# A nanobody interface on a bacterial DUF1795 domain-containing protein

The surface that the nanobody covered on this bacterial DUF1795 domain-containing protein was built around β-strands, with helices and a loop contributing at the margins. Structures and changes in binding were both computed, by a model that assessed predicted interfaces, and neither was measured.

Target sequence: MPKFQGSGFAIEFPEQCIDASVYTFAFPAMGNDSPYMTIRVEKRSEAPDLKALVNQEMEALSDKVEAFQLISQAVGKRSGADGIMSICEWGEGPARVRQKLLLMLQCGETVHLYKLSAISLAANQVATDPLFDQLFRSFTPNAIQLP

Starting nanobody: EVQLVESGGGVVQPGGSLRLSCAASGFTISEHIMYWYRQAAGIERELIASILIFDGKSYVKSVKGRFTISRDNSENTMYLQMNSLRAEDTGLYYCAKTKYSGQSIDSDVENYPDYWGQGTLVTVSS

Here is the predicted structure of the unmutated complex.
């Protein structure tokens, strides 16, 4: 049984366990609701259709929330990984939420799907956009040696 | 010069259908996110449908299942098929495009709509 060593704990998992960890980083000084970013990495056996995944994410969100708006989309590559950034908002008034969602697909000997989500109140956009844009520019898939 | 020309609006009874067209010139429609907005009297413009550069489609809940956005890249024209029309669908309908084509994730990532057409009026009344 592989031993998982966390920060301040350890636990033994069966071999069948899939690590579905989500890294979450909060920025309480940047807004009333502590804007935050999550990062997820999925190891896959085959390269998924990144465009279809993005479309699925947008459709699922639009079905779940009120007053959904897709604000913008951009495409490109970083360190050989294909990426699609989507910016959306939902909700109304002071509770309106703004999300920047980056999906990146790295195809090499193994396939890695990265999902980064930056979330804040829309009213805090002036403060949070420079922070999140810098964080996204610094994100480097496969920046370190092979796992 | 960039132009977006909406057409196909008119008067229709509840339950009826209309097809709106948005003829684009001065840019390539397939390189932008395209949108349909509507504006009822005294209300801010409401985004109702969008078509992504990868042909993904998004709708607000009030029109999903009744409206279909599409585009014909060879004609550089976007469409909105509106079925099962209701009185609350009355308003001016605008198409819009994102500011930039070919935006990179390494540049200014915000590529929001910044150009609208003149609008076409849809009136749903009995």
């Amino acid at each position: 049984m592989p031993k998982f060593q966390g920060s301040g704990f350890a636990i033994e998992f069966p071999e069948q366990c899939i690590d579905a960890s989500v890294y979450t980083f909060a920025f309480p000084a940047m807004g009333n609701d502590s804007p935050y970013m999550t990062i997820r990495v999925e190891k896959r056996s085959e390269a998924p259709d990144l465009k279809a995944l993005v479309n699925q994410e947008m459709e699922a969100l639009s079905d779940k929330v009120e007053a959904f708006q897709l604000i913008s989309q951009a495409v490109g590559k970083r360190s050989g990984a294909d990426g699609i950034m989507s910016i959306c908002e939902w909700g109304e008034g002071p509770a309106r939420v703004r999300q920047k969602l980056l999906l990146m697909l790295q195809c090499g000997e193994t396939v890695h799907l990265y999902k980064l989500s930056a979330i804040s109140l829309a009213a805090n956009q002036v403060a949070t956009d420079p922070l999140f844009d810098q964080l996204f520019r610094s994100f480097t898939p496969n920046a370190i040696q092979l796992p | 010069e960039v132009q977006l020309v909406e057409s196909g609006g008119g008067v229709v009874q509840p339950g009826g259908s209309l097809r709106l067209s948005c003829a684009a010139s001065g840019f390539t429609i397939s390189e932008h996110i395209m949108y349909w907005y509507r504006q009822a009297a005294g209300i801010e413009r409401e985004l109702i449908a969008s078509i992504l550069i990868f042909d993904g489609k998004s709708y607000v809940k009030s029109v999903k299942g009744r409206f279909t956005i599409s585009r014909d890249n060879s004609e550089n024209t976007m469409y909105l098929q509106m079925n099962s029309l209701r009185a609350e669908d009355t308003g001016l309908y605008y198409c819009a495009k994102t500011k930039y084509s070919g935006q990179s994730i390494d540049s200014d990532v915000e590529n929001y709509p910044d150009y609208w057409g003149q609008g076409t009026l849809v009136t749903v009344s009995s």

Residues were numbered sequentially along each chain, without an antibody scheme. In the starting design, CDR3 lay against the target strand around Ala74 and Val75 and formed salt bridges with target Arg78 and Arg98. CDR2 covered target Phe68, Leu70 and Ile84, while CDR1 met target Ser72 and Gln73. Each candidate was made from the best design so far and compared with it.

## CDR3 and CDR2 along the target strand and loop

Ile105Glu + Pro113Ala, both in CDR3, made predicted affinity fall sharply. Ile105 had rested against target Ala74, Val75, Gly76 and Gly83, whereas Pro113 had only grazed target Ile71. The candidate could not be placed reliably. A carboxylate on that nonpolar patch was a plausible cause, although losing the proline's rigidity may also have mattered.

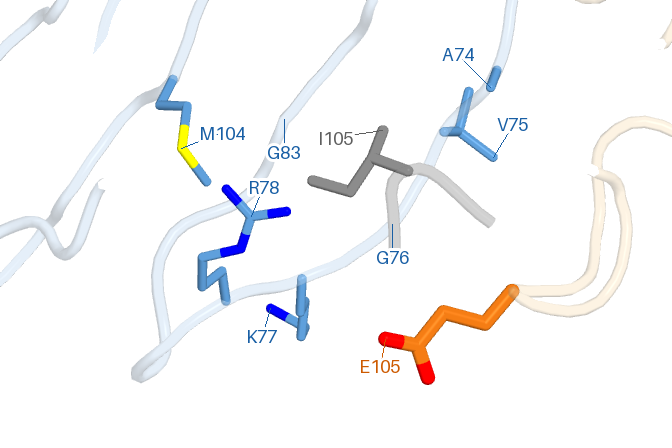
Ile105Glu laid onto the earlier design's pose near target Ala74, Val75, Gly76 and Gly83, with the old side chain gray, the new one orange and target residues blue. In every panel, a dashed line is a polar contact in that particular model; some don't hold up in repeat predictions, and the text doesn't count them.

Ser58Arg, in CDR2, also brought a large fall in predicted affinity. The small serine had sat against Phe68 in a target loop, and with arginine no dependable pose emerged. The site probably could not accommodate a long, charged side chain.

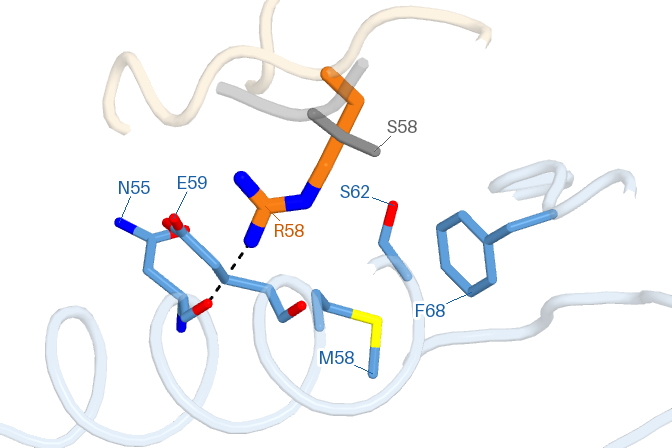
Ser58Arg beside target Met58, Glu59, Ser62 and Phe68.

With Val109Phe in CDR3, predicted affinity fell. Valine had made only marginal contact with target Ser72, and the candidate's placement was uncertain, so the contacts did not explain the loss.

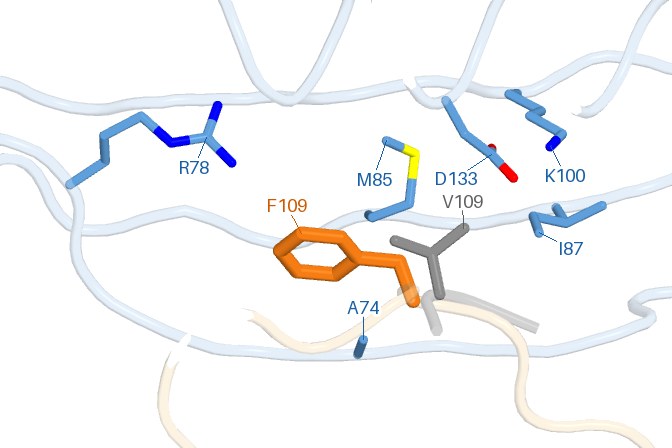
Val109Phe laid onto the earlier design's pose, near target Ala74, Met85 and Ile87.

Ile105Val lowered predicted affinity. Valine kept the branched, nonpolar character of isoleucine but was one carbon smaller, and no convincing complex was obtained. It may have covered the target patch from Ala74 to Gly76 less completely.

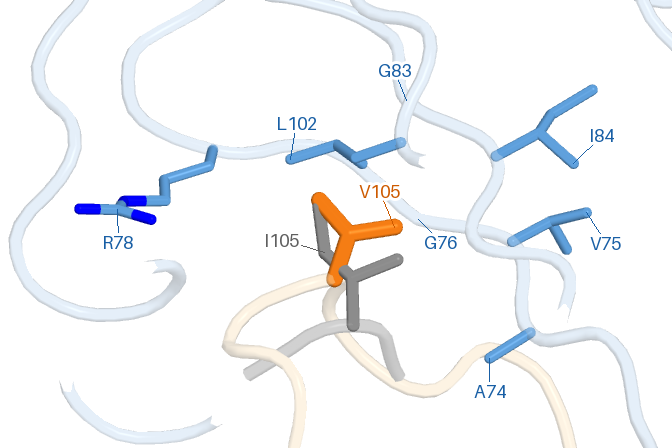
Ile105Val with target Ala74, Val75, Gly76 and Gly83.

Predicted affinity likewise fell with Ile105Phe, which left the pose unresolved. Since both a smaller and a larger hydrophobic residue had fared worse, the surface around target Gly76 and Gly83 appeared to select for the shape of isoleucine. The starting design remained the best so far.

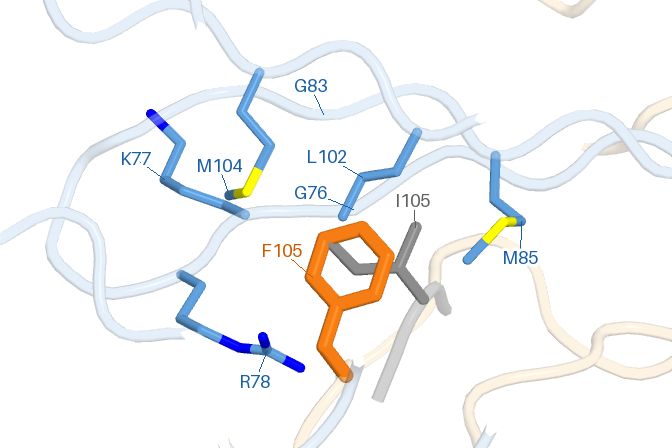
Ile105Phe near target Gly76, Gly83, Met85 and Met104.

Gly102Leu + Val109His, both in CDR3, made predicted affinity rise sharply. Glycine had lacked a stable contact, but leucine lay against target Ala74 and Val75. Histidine, like valine before it, merely brushed target Ser72. Elsewhere, binder Ile53 gained a backbone hydrogen bond to target Gln73 and binder Tyr112 met target Glu89, while binder Ile33 lost contact with Gln73. The added nonpolar packing made leucine the likelier contributor, though neither edit was tested alone. Both were carried forward.

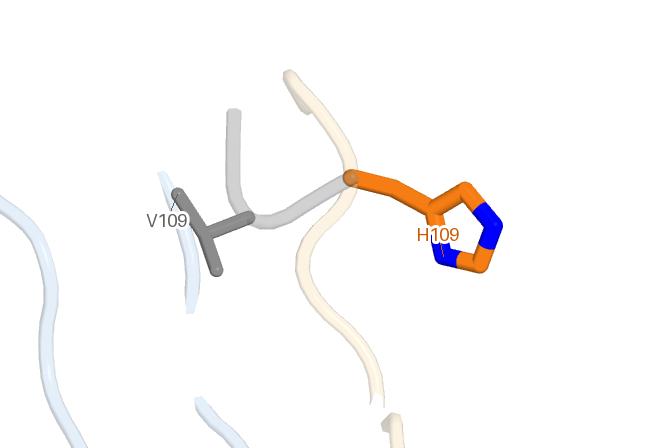
Val109His, with the old binder laid onto the new pose and no target residue close enough to be drawn.

Ser104Gly, in the same loop, reduced predicted affinity. Both residues only skimmed target Ala74 and Val75, so the local contacts offered little explanation. Binder Tyr112 lost its packing against target Glu89, while framework Lys61 gained contact with target Glu66. Glycine may have made CDR3 more flexible and so more costly to order on binding.

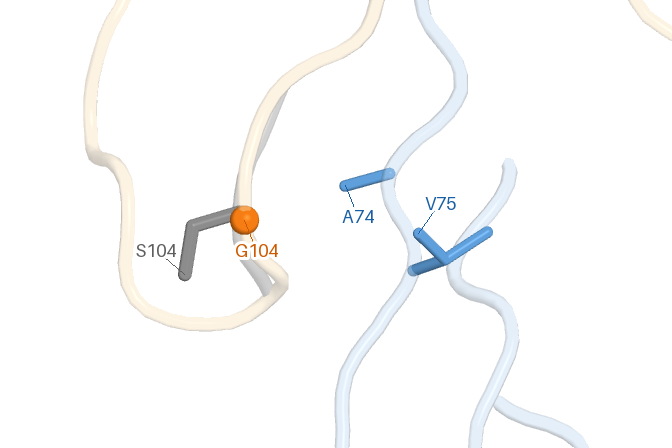
Ser104Gly alongside target Ala74 and Val75.

## Polar contacts of CDR3 and the aromatic contact of CDR2

Predicted affinity fell with Glu110His in CDR3. Glutamate had hydrogen-bonded to target Gln125, whereas histidine made only glancing contact with target Asp129 and Asp133. Distant contacts shifted too: binder Leu52, Ile53 and Leu102 lost their respective contacts with target Met58, Gln73 and Ala74. Gains elsewhere, including a hydrogen bond from binder Tyr35 to the backbone of target Ile71, apparently did not compensate.

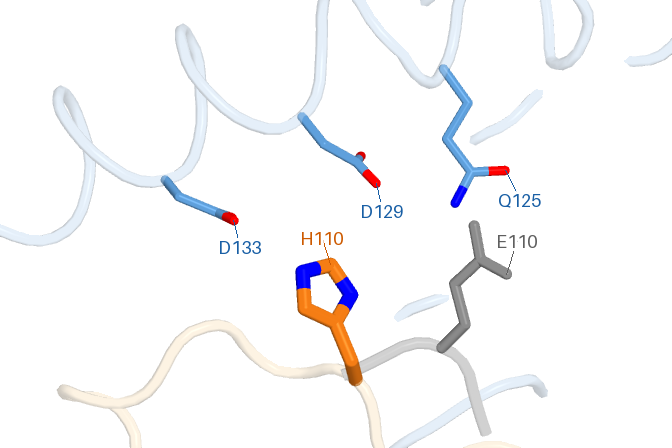
Glu110His with target Gln125, Asp129 and Asp133.

Gln103Met also lowered predicted affinity. The backbone of this CDR3 glutamine had paired with those of target Gln73 and Val75, much as neighbouring β-strands do. Methionine kept only the Val75 pairing, and binder Ile53 lost its bond to Gln73, although binder Asp108 gained a salt bridge with target Arg137. The side chain thus seemed to influence how well the main chains aligned.

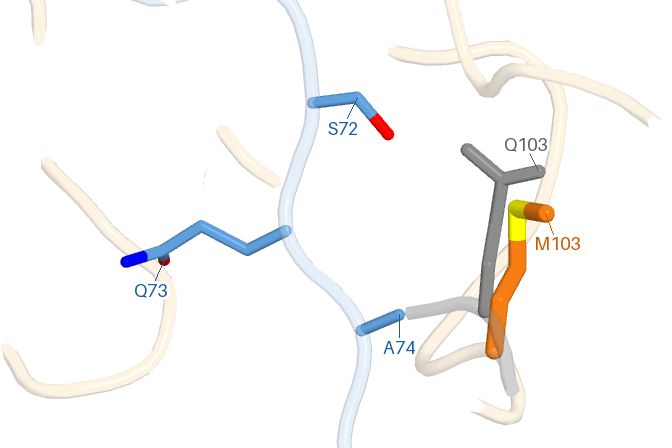
Gln103Met beside target Ser72, Gln73 and Ala74.

The CDR2 pair Phe54Tyr + Gly56Asn produced a steep fall in predicted affinity. Phe54 had nestled among target Lys51, Gln73, Val75 and Ile84, with its backbone bonded to target Asn55, which Gly56 lightly touched. No trustworthy pose was found for the candidate. The tyrosine hydroxyl may have been hard to bury, or the loop may have needed glycine's conformational freedom, but the two effects could not be separated.

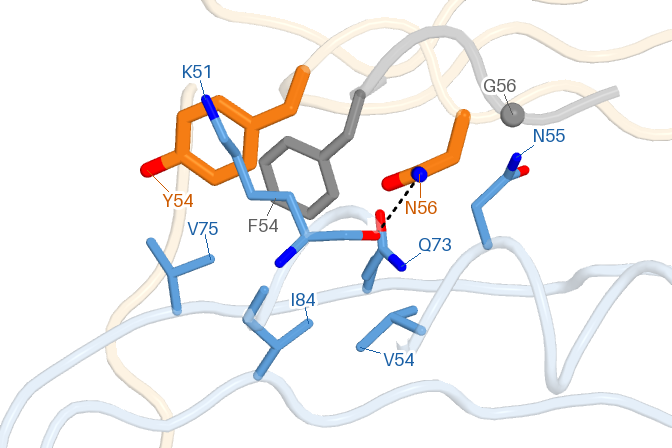
Phe54Tyr + Gly56Asn among target Lys51, Asn55, Gln73, Val75 and Ile84.

## CDR3 between the sheet and the acidic patch

Asp108His + Asn111Tyr caused predicted affinity to fall. Asp108 had lain close to the like charges of target Asp129 and Asp133, and histidine met target Ala74 instead. Asn111 had rested on target Ser72, whereas tyrosine scarcely reached target Ile71. Binder Tyr112 gained contact with target Gln69. The loss at Ser72 may have outweighed any relief of repulsion, though either edit could have been responsible.

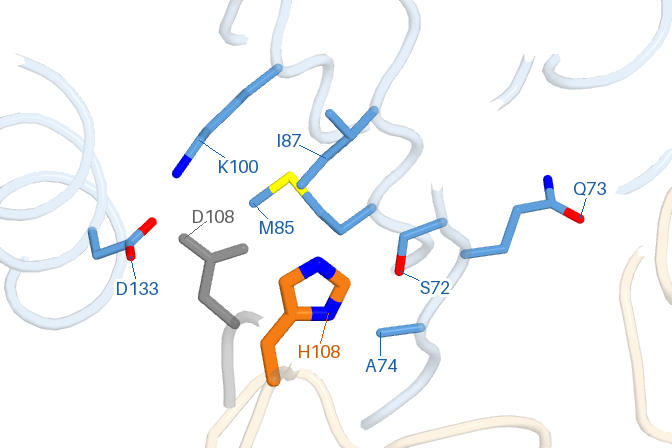
Asp108His near target Ala74, Met85, Ile87 and Asp133.

Predicted affinity was essentially unchanged by Asp108Lys + Glu110Asn. Lysine kept the contact with target Asp133 without the clash of like charges, and asparagine preserved the hydrogen bond to target Gln125 while adding one to target Arg98. Making the loop less acidic was therefore not sufficient here, although opposing effects may have cancelled. Neither edit was retained.

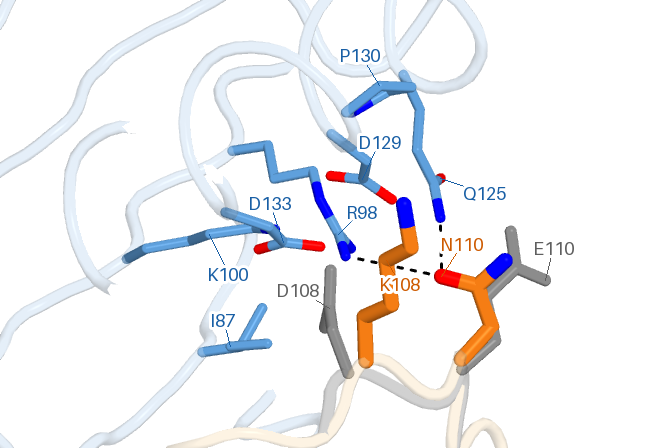
Asp108Lys + Glu110Asn with target Arg98, Gln125, Asp129 and Asp133.

Asp108Ile raised predicted affinity. Where aspartate had faced the target's acidic residues, isoleucine settled against target Ser72, Ala74, Met85 and Ile87 on the sheet. Binder Gly56 also gained a backbone hydrogen bond to target Asn55, and framework Lys61 met target Glu66. Since histidine and lysine had also removed the negative charge, albeit alongside other edits, the advantage probably owed much to covering this largely nonpolar patch. The candidate became the best design so far.

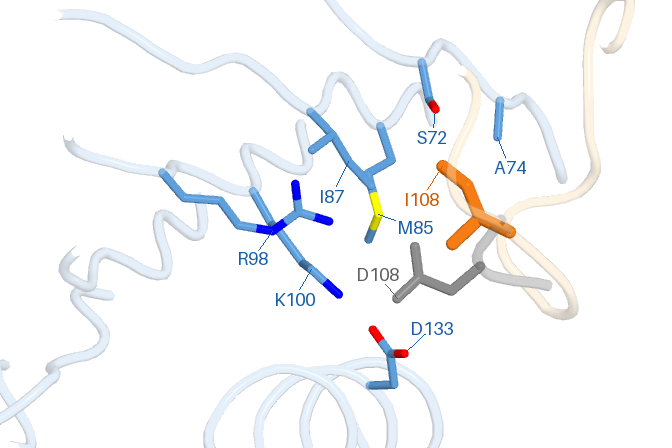
Asp108Ile with target Ser72, Ala74, Met85 and Ile87.

## CDR2 beside the helix and CDR3 at the polar margin

With Asp55Gly + Glu110Asp, predicted affinity rose. At CDR2 position 55, both residues made only faint contact with target Asn55. Asp110 kept glutamate's salt bridge with target Arg98 and hydrogen bond to target Gln125, stayed near the like charge of target Asp129, and added contact with target Ile71.

New backbone hydrogen bonds joined binder Lys57 to target Glu59 and binder Asn111 to target Ser72, while binder Tyr37, Asn111 and Tyr112 lost their respective contacts with target Gln69, Ile71 and Glu89. This suggested that both loops had resettled, and the gain could not be assigned to either edit. Both were kept.

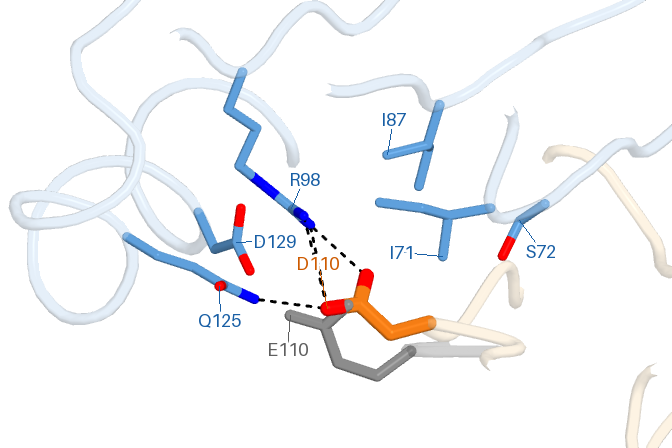
Glu110Asp near target Ile71, Arg98, Gln125 and Asp129.

Leu52Trp, in CDR2, brought a rise in predicted affinity. Leucine had contacted target Met58 and Leu70, and tryptophan kept both while reaching target Glu59 and Phe68. Its broad ring spanned helix, loop and strand, probably filling the space between them more completely. Binder Ile33 and Tyr35 gained packing against target Ile71 and Gln69, respectively, as binder Asp110 lost its contact with Ile71. The edit was carried forward.

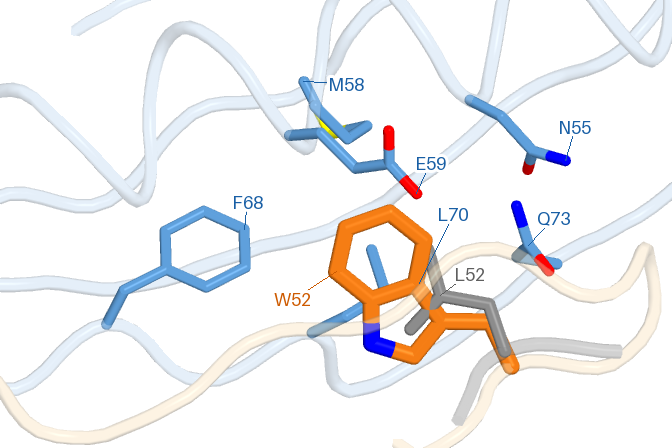
Leu52Trp among target Met58, Glu59, Phe68 and Leu70.

Leu102Val + Asp110Thr left predicted affinity about level. Valine retained leucine's contacts with target Ala74 and Val75 but no longer reached target Gln73. Threonine replaced the salt bridge to target Arg98 with a hydrogen bond and kept the bond to target Gln125. As with the earlier asparagine, a neutral polar residue seemed adequate at position 110, though both came in paired edits. The candidate was not adopted.

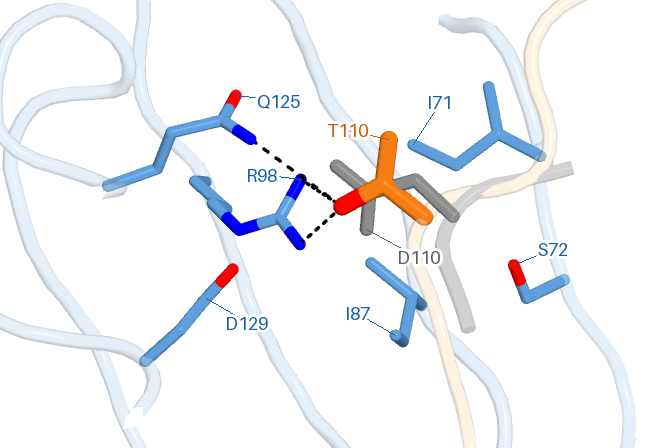
Asp110Thr beside target Arg98, Gln125 and Asp129.

## The interface as a whole

The best design overall carried Leu52Trp + Asp55Gly + Gly102Leu + Asp108Ile + Val109His + Glu110Asp. Its predicted affinity was far above that of the start, and its interface was modelled with confidence.

Final nanobody: EVQLVESGGGVVQPGGSLRLSCAASGFTISEHIMYWYRQAAGIERELIASIWIFGGKSYVKSVKGRFTISRDNSENTMYLQMNSLRAEDTGLYYCAKTKYSLQSIDSIHDNYPDYWGQGTLVTVSS

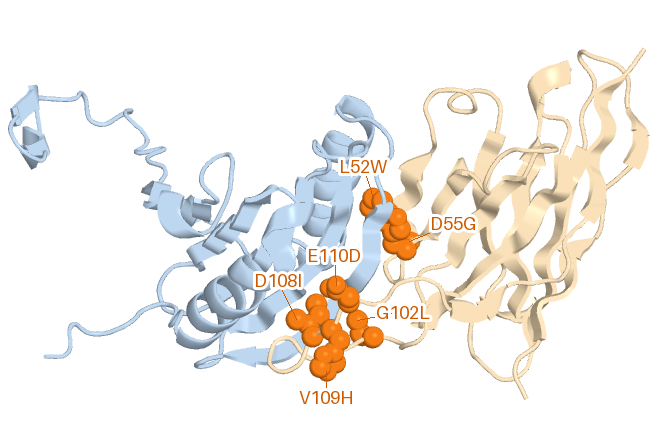
The whole final complex, with the target pale blue, the binder pale orange and side chains that differ from the start as orange spheres.

The predictions favored closely fitted nonpolar side chains around a backbone pairing with the target strand. In CDR3, this meant glutamine at 103 for the pairing with target Gln73 and Val75, isoleucine at 105 over target Ala74 to Gly76, and isoleucine at 108 against target Met85 and Ile87. An aliphatic residue at 102 probably helped. Position 110 appeared to need a polar partner for target Arg98 and Gln125, though not necessarily a charged one. In CDR2, the predictions favored tryptophan at 52, the small serine at 58, and keeping Phe54 and Gly56 together.

They argued against resizing Ile105 and against arginine at 58, methionine at 103, glycine at 104, phenylalanine at 109 and histidine at 110. On the weaker evidence of paired edits, they also discouraged an acid at 105 and tyrosine at 54 or 111.